The target was a HicB-like antitoxin of toxin-antitoxin system domain-containing protein from Alphaproteobacteria.

Target sequence: MKRRYPAIIDREGAVFGIHFPDFPGCVSVGSSVEEAIDNGAEALSGHIALMTADRDPLPAATPLERIERDPEIDIVLATLVEVVVPGPVKRINVTLDESLIEEIDAVAKNRSGFLANAARAALGRHRKEA

Starting nanobody, numbered sequentially along the chain: QVQLQESGGGLVQPGGSLRLSCAASGRIFGNYAMSWFRQAPGKEREFVATANWFTGETFYADSVQGRFTVSRDNAKNTVYLQMNSLKPEDTAVYYCAIAAQLSPYSARRYWGQGTQVTVSS

Backbone model:
Amino acid sequence: MKRRYPAIIDREGAVFGIHFPDFPGCVSVGSSVEEAIDNGAEALSGHIALMTADRDPLPAATPLERIERDPEIDIVLATLVEVVVPGPVKRINVTLDESLIEEIDAVAKNRSGFLANAARAALGRHRKEA
Amino acid sequence: QVQLQESGGGLVQPGGSLRLSCAASGRIFGNYAMSWFRQAPGKEREFVATANWFTGETFYADSVQGRFTVSRDNAKNTVYLQMNSLKPEDTAVYYCAIAAQLSPYSARRYWGQGTQVTVSS
């Protein structure tokens, strides 16, 4: 599945930077706009891969027209960068024993991520036993 | 407030190797990228390599791909640039930079002082 996220490209002399408003800390650089975008897209893919491994949900994309400008930055371009993301997810409601929920919260960054990993492990065991 | 100090530059013969270091001091919070740029006399500063601190991903300019390697030591807050098979065209002042996102819409780069690398016979 492909998604598009806004990116902000800035310039400092002959150096170009790129960052993604929806992904704090996802930054890169280059010697041209094209190189910064290429490096930024790969950085975004890696950032998403780590979030996916941690079972963190991906943020919704901020629309380009809502991008705020920092007057202290020489912004060259705000554009959409396309990235491949995991397949769609659905939000569901579940009822669990209260003490189990507390145990999960004590060890997991993300309740949903913990449950998804556990379900995949159980499904893997089920296939082998069936 | 971040300060960067490069070291390890010097004079080397073509085909030789050097290892540059960039030590960061001060408080760096959140995710960032550490990068190497270089500037030869009379030329613009150009990208060499970057390492994303969070993902560990590394990227290289075409001109150095396969010859230069970026690595890092998290305990020392230091990034390294291993430069092998050096050529006269690699002669430049090498700069370390940190690219950090300060807010969703604001990012800054912090630069070191630079270290001279000279490749000549």
């Amino acid at each position: 599945m492909k998604r598009r996220y806004p990116a902000i490209i800035d310039r400092e002399g002959a150096v170009f930077g790129i960052h993604f408003p929806d992904f704090p800390g996802c930054v890169s650089v280059g010697s041209s706009v094209e190189e910064a975008i290429d490096n930024g897209a790969e950085a975004l893919s890696g950032h998403i891969a780590l979030m996916t491994a941690d079972r963190d949900p991906l943020p919704a994309a901020t629309p380009l027209e809502r991008i705020e400008r920092d007057p202290e930055i020489d912004i060259v371009l705000a554009t959409l960068v396309e990235v491949v993301v995991p397949g769609p997810v659905k939000r569901i409601n579940v009822t669990l024993d209260e003490s189990l929920i507390e145990e999960i919260d004590a060890v997991a960054k993300n309740r949903s991520g913990f449950l998804a990993n556990a379900a995949r492990a159980a499904l893997g065991r089920h296939r082998k036993e069936a | 407030q971040v300060q960067l100090q490069e070291s390890g530059g010097g004079l080397v013969q073509p085909g030789g190797s050097l290892r540059l270091s960039c030590a960061a001091s001060g408080r760096i919070f959140g995710n960032y990228a550490m990068s190497w740029f270089r500037q030869a006399p009379g030329k613009e500063r150009e990208f060499v390599a970057t390492a994303n601190w969070f993902t560990g991903e590394t990227f290289y300019a075409d001109s150095v791909q396969g010859r230069f390697t970026v690595s890092r030591d998290n305990a020392k807050n230091t990034v390294y640039l291993q430069m092998n098979s050096l050529k006269p065209e690699d002669t430049a002042v090498y700069y370390c930079a940190i690219a950090a996102q300060l807010s969703p819409y604001s990012a800054r780069r912090y630069w070191g002082q630079g270290t001279q690398v000279t490749v000549s016979s």

Every structure here was computed rather than measured, so each effect on binding is a prediction.

## Round 1: Positions 31, 35, 104 and 105

We begin with N31G and S35G in the binder's CDR1, together with P104A and Y105G in CDR3. Predicted binding was greatly reduced, and the starting design remained the running best.

Before the changes, binder Y105 lay against target I8, P21, I67 and E68, with its neighbour P104 also resting on P21. Binder N31 met target G25, while S35 only grazed V29. Afterwards, the binder could not be placed reliably on the target. Glycine removes a side chain and loosens the backbone, so both packing and loop shape may have suffered, but we cannot single out one change.

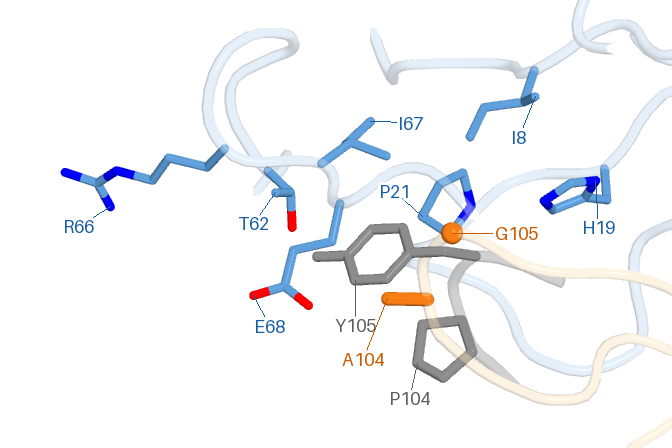
Y105G and P104A near target I8, P21, I67 and E68, with old side chains in gray, new ones in orange and target residues in blue. These views use one predicted model apiece and draw its polar contacts as dashes; some don't hold up in repeat predictions, and the text doesn't count them.

## Round 2: Position 109

Next came a single change in CDR3, R109F. Predicted affinity increased, and this design became the running best.

The arginine had formed salt bridges with target D10 and E12 and touched V29. Phenylalanine gave those up to lie across target E12, V15, F16 and G17, along a strand. Elsewhere, binder N52 gained a hydrogen bond to the backbone of target V27, and binder R108 lost its salt bridge to target E72.

Why might this trade pay? Exposed salt bridges compete with water and often contribute little. Glycine, meanwhile, leaves an open spot on a strand where a flat ring can settle, so covering the surface around target G17 probably mattered more than matching the nearby charges.

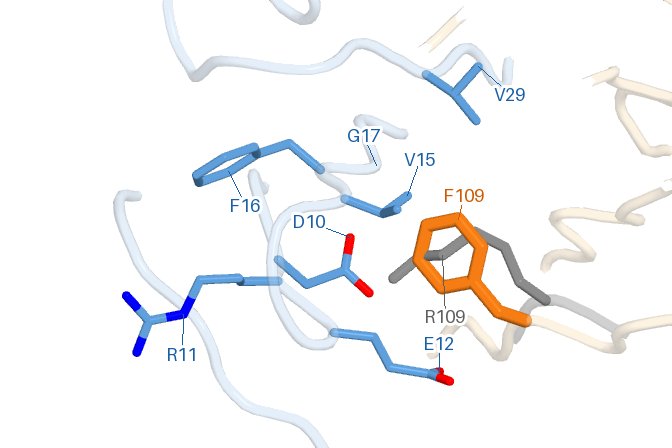
R109F beside target D10, E12, V15, F16 and G17.

## Round 3: Positions 32, 59, 104 and 105

This round combined Y32I in CDR1, F59Y in CDR2, and P104D and Y105F in CDR3. The result was expected to be a far weaker binder, and it was set aside.

Binder Y32 had made no consistent contact, F59 had rested on target N39 and E42, and Y105 had occupied its patch around target I8 and P21. Binder P104 had touched P21 and made a backbone hydrogen bond to target H19. The variant had no dependable bound position. Two changes merely added or removed a hydroxyl, whereas P104D replaced a rigid residue with a charged one. That makes it a plausible suspect, though an untested one on its own.

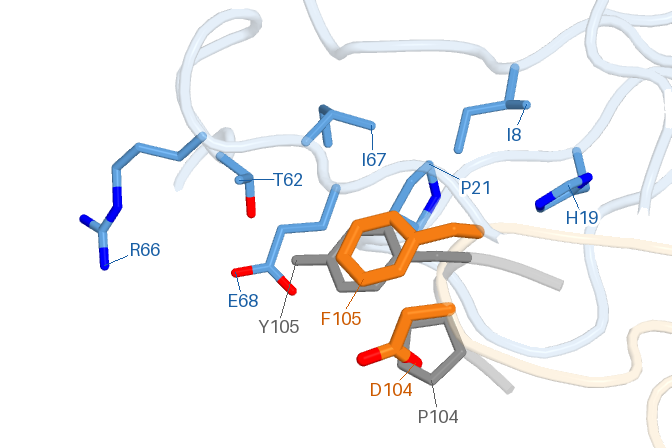
Y105F and P104D near target I8, H19, P21, I67 and E68.

## Round 4: Positions 57 and 99

Now we paired E57Q in CDR2 with A99F in CDR3. Predicted binding was improved, and both changes entered the running best.

Binder A99 had scarcely reached target V27 and V29. Phenylalanine packed against both and extended to G17 and I18, on the same strand surface that binder F109 used. At position 57, glutamate had hovered by target E42, A43 and G46, while glutamine donated a hydrogen bond to the E42 backbone. A few small contacts fell away, including that of binder P104 with target P21.

Filling a hydrophobic gap and removing a negative charge beside an acidic residue are both reasonable explanations, and this round did not separate them.

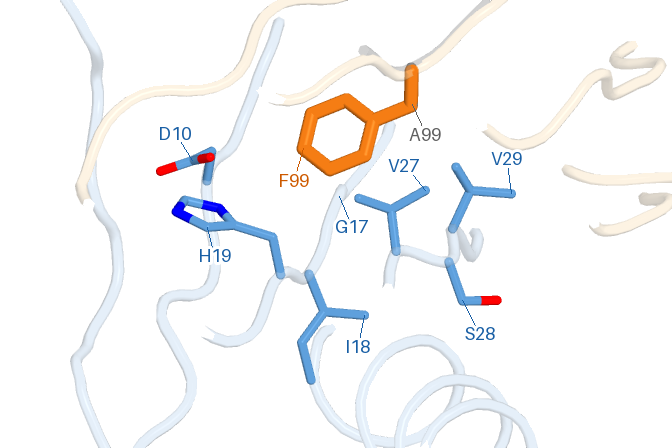
A99F among target G17, I18, V27 and V29.

## Round 5: Positions 54, 57, 59 and 105

Here the changes were F54V, Q57M and F59Y in CDR2, plus Y105M in CDR3. Predicted affinity decreased, so none was kept.

Binder F54 had leaned on H47 and L50 of the target helix, and valine no longer held either. M57 lost the hydrogen bond to the target E42 backbone. Y59 kept target N39 but not E42 or A43, and M105 kept target I8, P21 and I67 but not E68. The bond from binder N52 to target V27 also disappeared. With contact thinning at every changed site, the cost may have been shared.

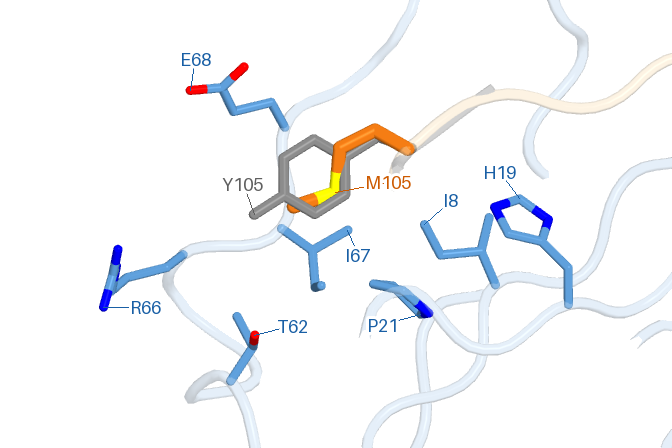
Y105M near target I8, P21, I67 and E68.

## Round 6: Positions 50, 57, 59 and 99

We then had T50Q, Q57T and F59Y in CDR2, with F99Y in CDR3. Predicted binding was essentially unchanged, and the running best stayed as it was.

Binder T50 had packed on target V29, whereas Q50 hydrogen-bonded to S28 and the V29 backbone. Both tyrosines preserved the contacts of the phenylalanines they replaced and added hydrogen bonds: Y59 to the target A43 backbone, and Y99 to target D10 and H19. T57, however, lost its hold on target E42.

Notice that extra hydrogen bonds brought no net predicted gain. Polar groups must shed water to make them, and the loss at position 57 may also have offset any benefit.

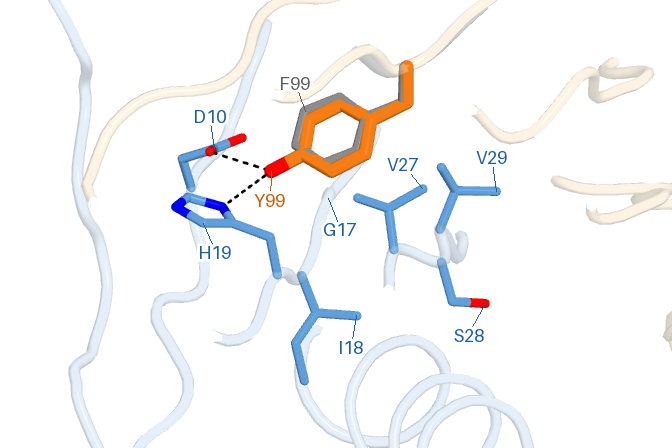
F99Y near target D10, H19, V27 and V29, with the old binder laid onto the new pose.

## Round 7: Positions 28, 29, 31 and 54

This round brought I28L, F29S and N31R in CDR1, along with F54Y in CDR2. The design was expected to be a stronger binder and took over as the running best, carrying all four changes.

Binder positions 28 and 29 had no lasting target contact before or after. R31 reached target P24 as well as G25, which asparagine had already touched. Y54 sat on target H47 and L50 just as phenylalanine had, and binder N52 gained a hydrogen bond to the target G25 backbone. A closer fit to that target loop might explain the result, although indirect effects on the shape of CDR1 could too.

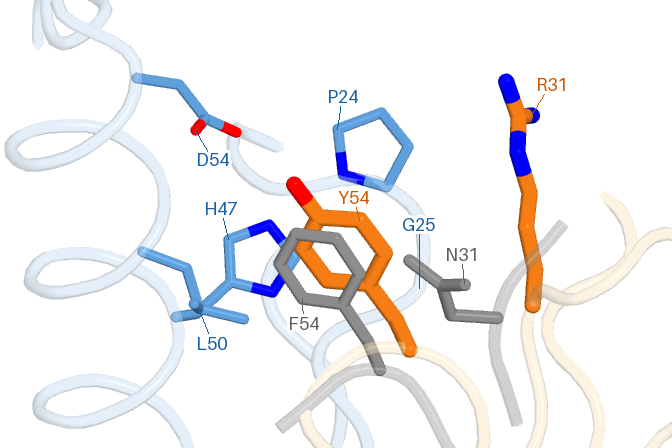
F54Y and N31R with target P24, G25, H47 and L50.

## Round 8: Position 99

Next, F99I was tested alone in CDR3. Predicted binding was reduced, and phenylalanine stayed.

Isoleucine still met target V27 and V29 but fell short of G17 and I18. Binder T55 also lost target L50, while binder P104 regained target P21. Since both side chains are hydrophobic, reach and shape probably made the difference. Phenylalanine and tyrosine had each spanned this surface, while alanine and isoleucine had not.

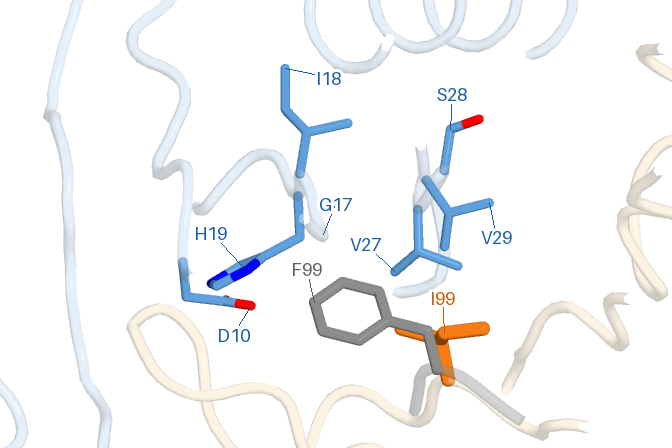
F99I among target G17, I18, V27 and V29.

## Round 9: Positions 32 and 109

We moved on to Y32L in CDR1 with F109V in CDR3. Predicted affinity decreased sharply, and the pair was dropped.

Binder F109 had been covering target E12, V15, F16, G17 and V29, and valine retained only E12. Binder F99 also slipped off target I18 and V27 and onto V15, suggesting that the rings had supported each other. Position 32 just brushed target V27 with either side chain, but a role for Y32 in shaping the binder could not be excluded.

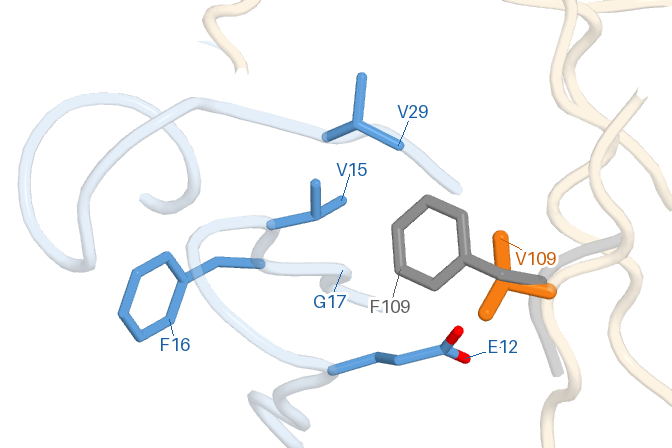
F109V near target E12, V15, F16, G17 and V29.

## Round 10: Position 59

The only change here was F59H in CDR2. This variant was expected to be a weaker binder, leaving the running best in place.

Phenylalanine had rested along the target helix on N39, E42 and A43. Histidine kept N39 and E42 and even hydrogen-bonded to E42, but lost A43. The new bond apparently did not make up for a smaller, more polar ring.

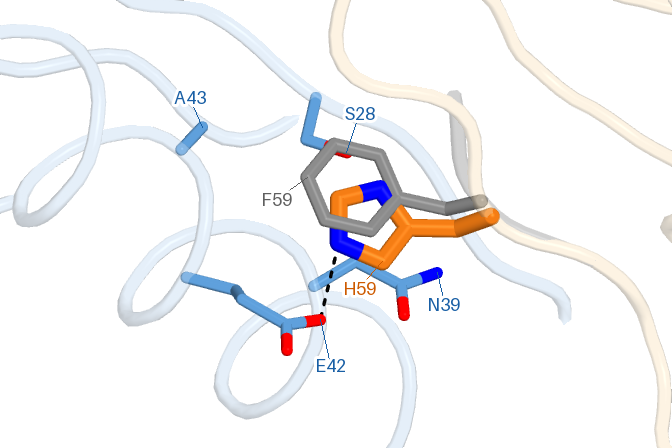
F59H beside target N39, E42 and A43.

## Round 11: Positions 35 and 103

Then came S35T in CDR1 and S103N in CDR3. Predicted binding was reduced, and neither was carried forward.

Threonine turned the glancing contact of binder S35 with target V29 into real packing. Position 103 stayed at the fringe of target H19, and binder P104 picked up target P21. These contacts did not explain the decrease.

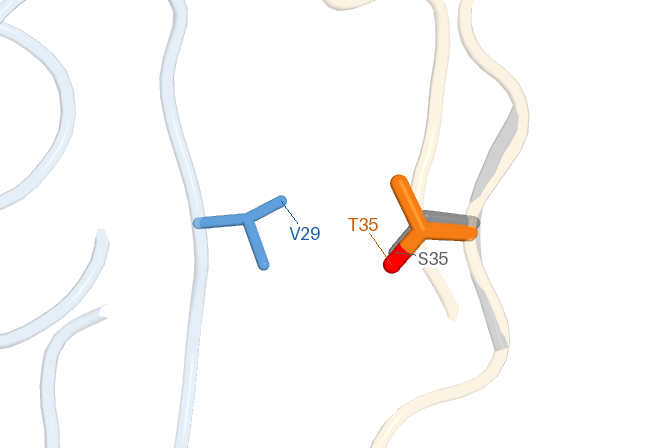
S35T next to target V29.

## Round 12: Positions 59 and 109

This round paired F59A in CDR2 with F109G in CDR3. Predicted affinity decreased, so the running best kept both phenylalanines.

A59 left the target helix and only skimmed target S28 and V29, while G109 held none of the strand contacts of F109. The whole binder shifted. Its framework F37 came off target V15 and V29, and its R31 found a salt bridge with target D56.

The decrease was milder than in round 9, even though glycine is smaller than valine. The new pose may have compensated in part, or Y32L may have added to the earlier loss.

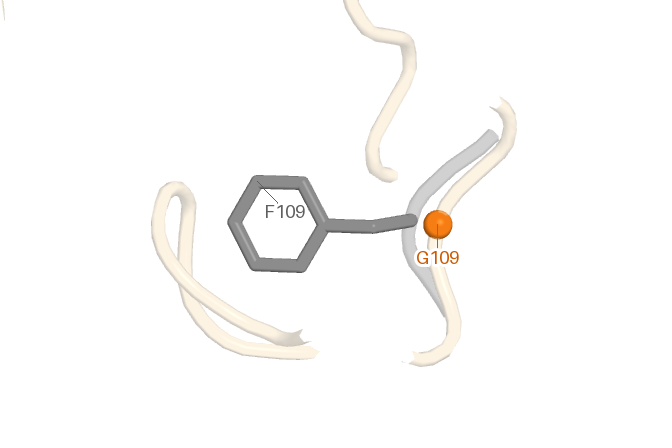
F109G, with the old binder laid onto the new pose and no target residue close enough to be drawn.

## Round 13: Positions 54 and 99

Here Y54H in CDR2 accompanied F99I in CDR3. Again predicted binding was reduced, and the running best stood.

I99 missed target G17 and I18, as it had before. H54 kept target L50 but lost H47, and the contacts of binder R31 with target P24 and binder N52 with target G25 disappeared. Because F99I had lowered predicted affinity by itself, we cannot say what histidine contributed.

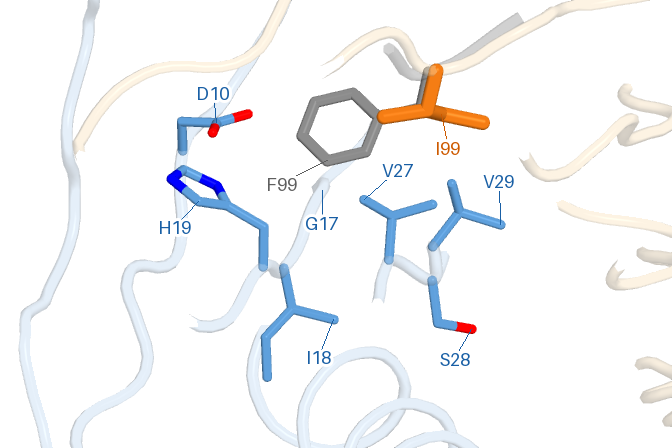
F99I near target G17, I18, V27 and V29.

## Round 14: Positions 35, 52, 59 and 104

The next set was S35L in CDR1, N52V and F59N in CDR2, and P104A in CDR3. The design was expected to be a much weaker binder and was not kept.

Binder N52 had hydrogen-bonded to the backbone of target G25 and V27, which a valine side chain cannot do. N59 traded the helix packing of phenylalanine for a faint touch on target N39. L35 packed on target V29, but binder F37 lost that same residue, perhaps through crowding. A104 kept the backbone bond to target H19. Binder Q57 made new hydrogen bonds to target S28, N39 and E42, evidently without making up the losses.

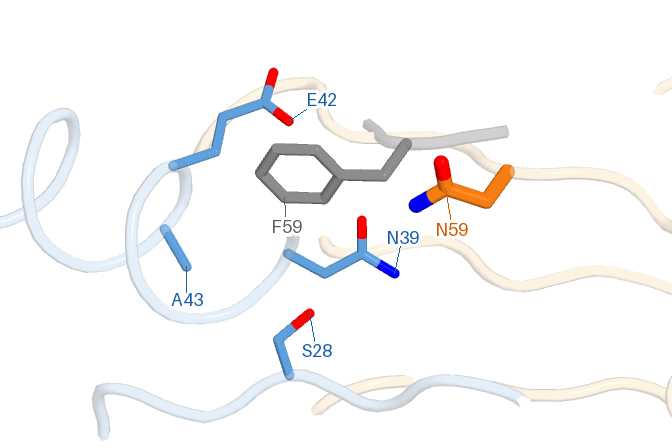
F59N near target S28, N39, E42 and A43.

## Round 15: Position 106

We then looked at S106Y alone in CDR3. Predicted affinity stayed about the same, and the running best was retained.

Serine had hydrogen-bonded to target D70. Tyrosine gave up that bond and only edged up to target H19, while binder F99 gained contact with target D10. The serine's bond therefore seemed dispensable, and the added ring found little to cover.

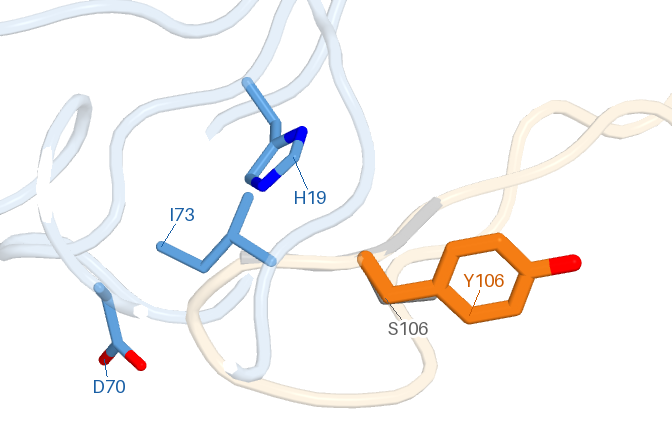
S106Y near target H19, D70 and I73.

## What the predictions favored

The overall best was the design from round 7, carrying I28L, F29S, N31R, F54Y, E57Q, A99F and R109F. Its predicted binding was greatly improved over the start, and its interface was modeled with confidence.

Final sequence: QVQLQESGGGLVQPGGSLRLSCAASGRLSGRYAMSWFRQAPGKEREFVATANWYTGQTFYADSVQGRFTVSRDNAKNTVYLQMNSLKPEDTAVYYCAIFAQLSPYSARFYWGQGTQVTVSS

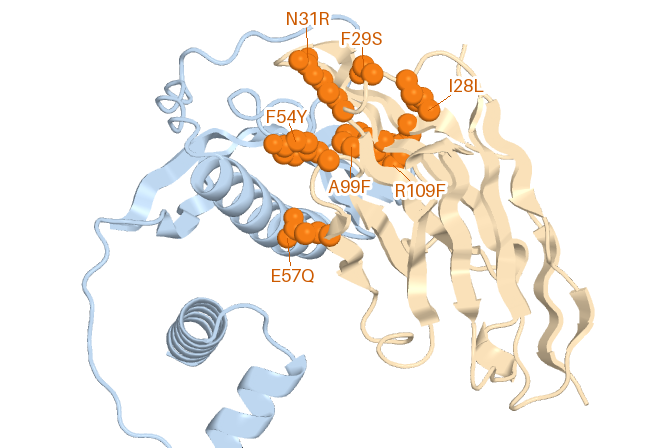
The whole final complex, with the target in pale blue, the binder in pale orange and the side chains that differ from the start as orange spheres.

Above all, the predictions favored aromatic rings at binder positions 99 and 109, covering the target strands around V15, G17, I18, V27 and V29. Phenylalanine at 59, against the target helix at N39, E42 and A43, also outperformed histidine. Each of these positions had support from a single change. Framework F37, F47 and W111 contacted the target too, but were never varied.

The remaining preferences came from combined changes and were less certain. They included phenylalanine or tyrosine at binder position 54 against target H47 and L50, asparagine at 52 and glutamine at 57 to bond with the target backbone, and arginine at 31 along target P24 and G25. Binder Y105 near target I8 and P21 looked worth keeping, as did P104 and Y32, since every design that altered one of them had lower predicted affinity.

What the predictions argued against was shrinking the central rings, enlarging binder S35 in the combinations tried, or giving up packing for a polar bond. For this target, they favored a well-covered strand surface with hydrogen bonds to the backbone around it.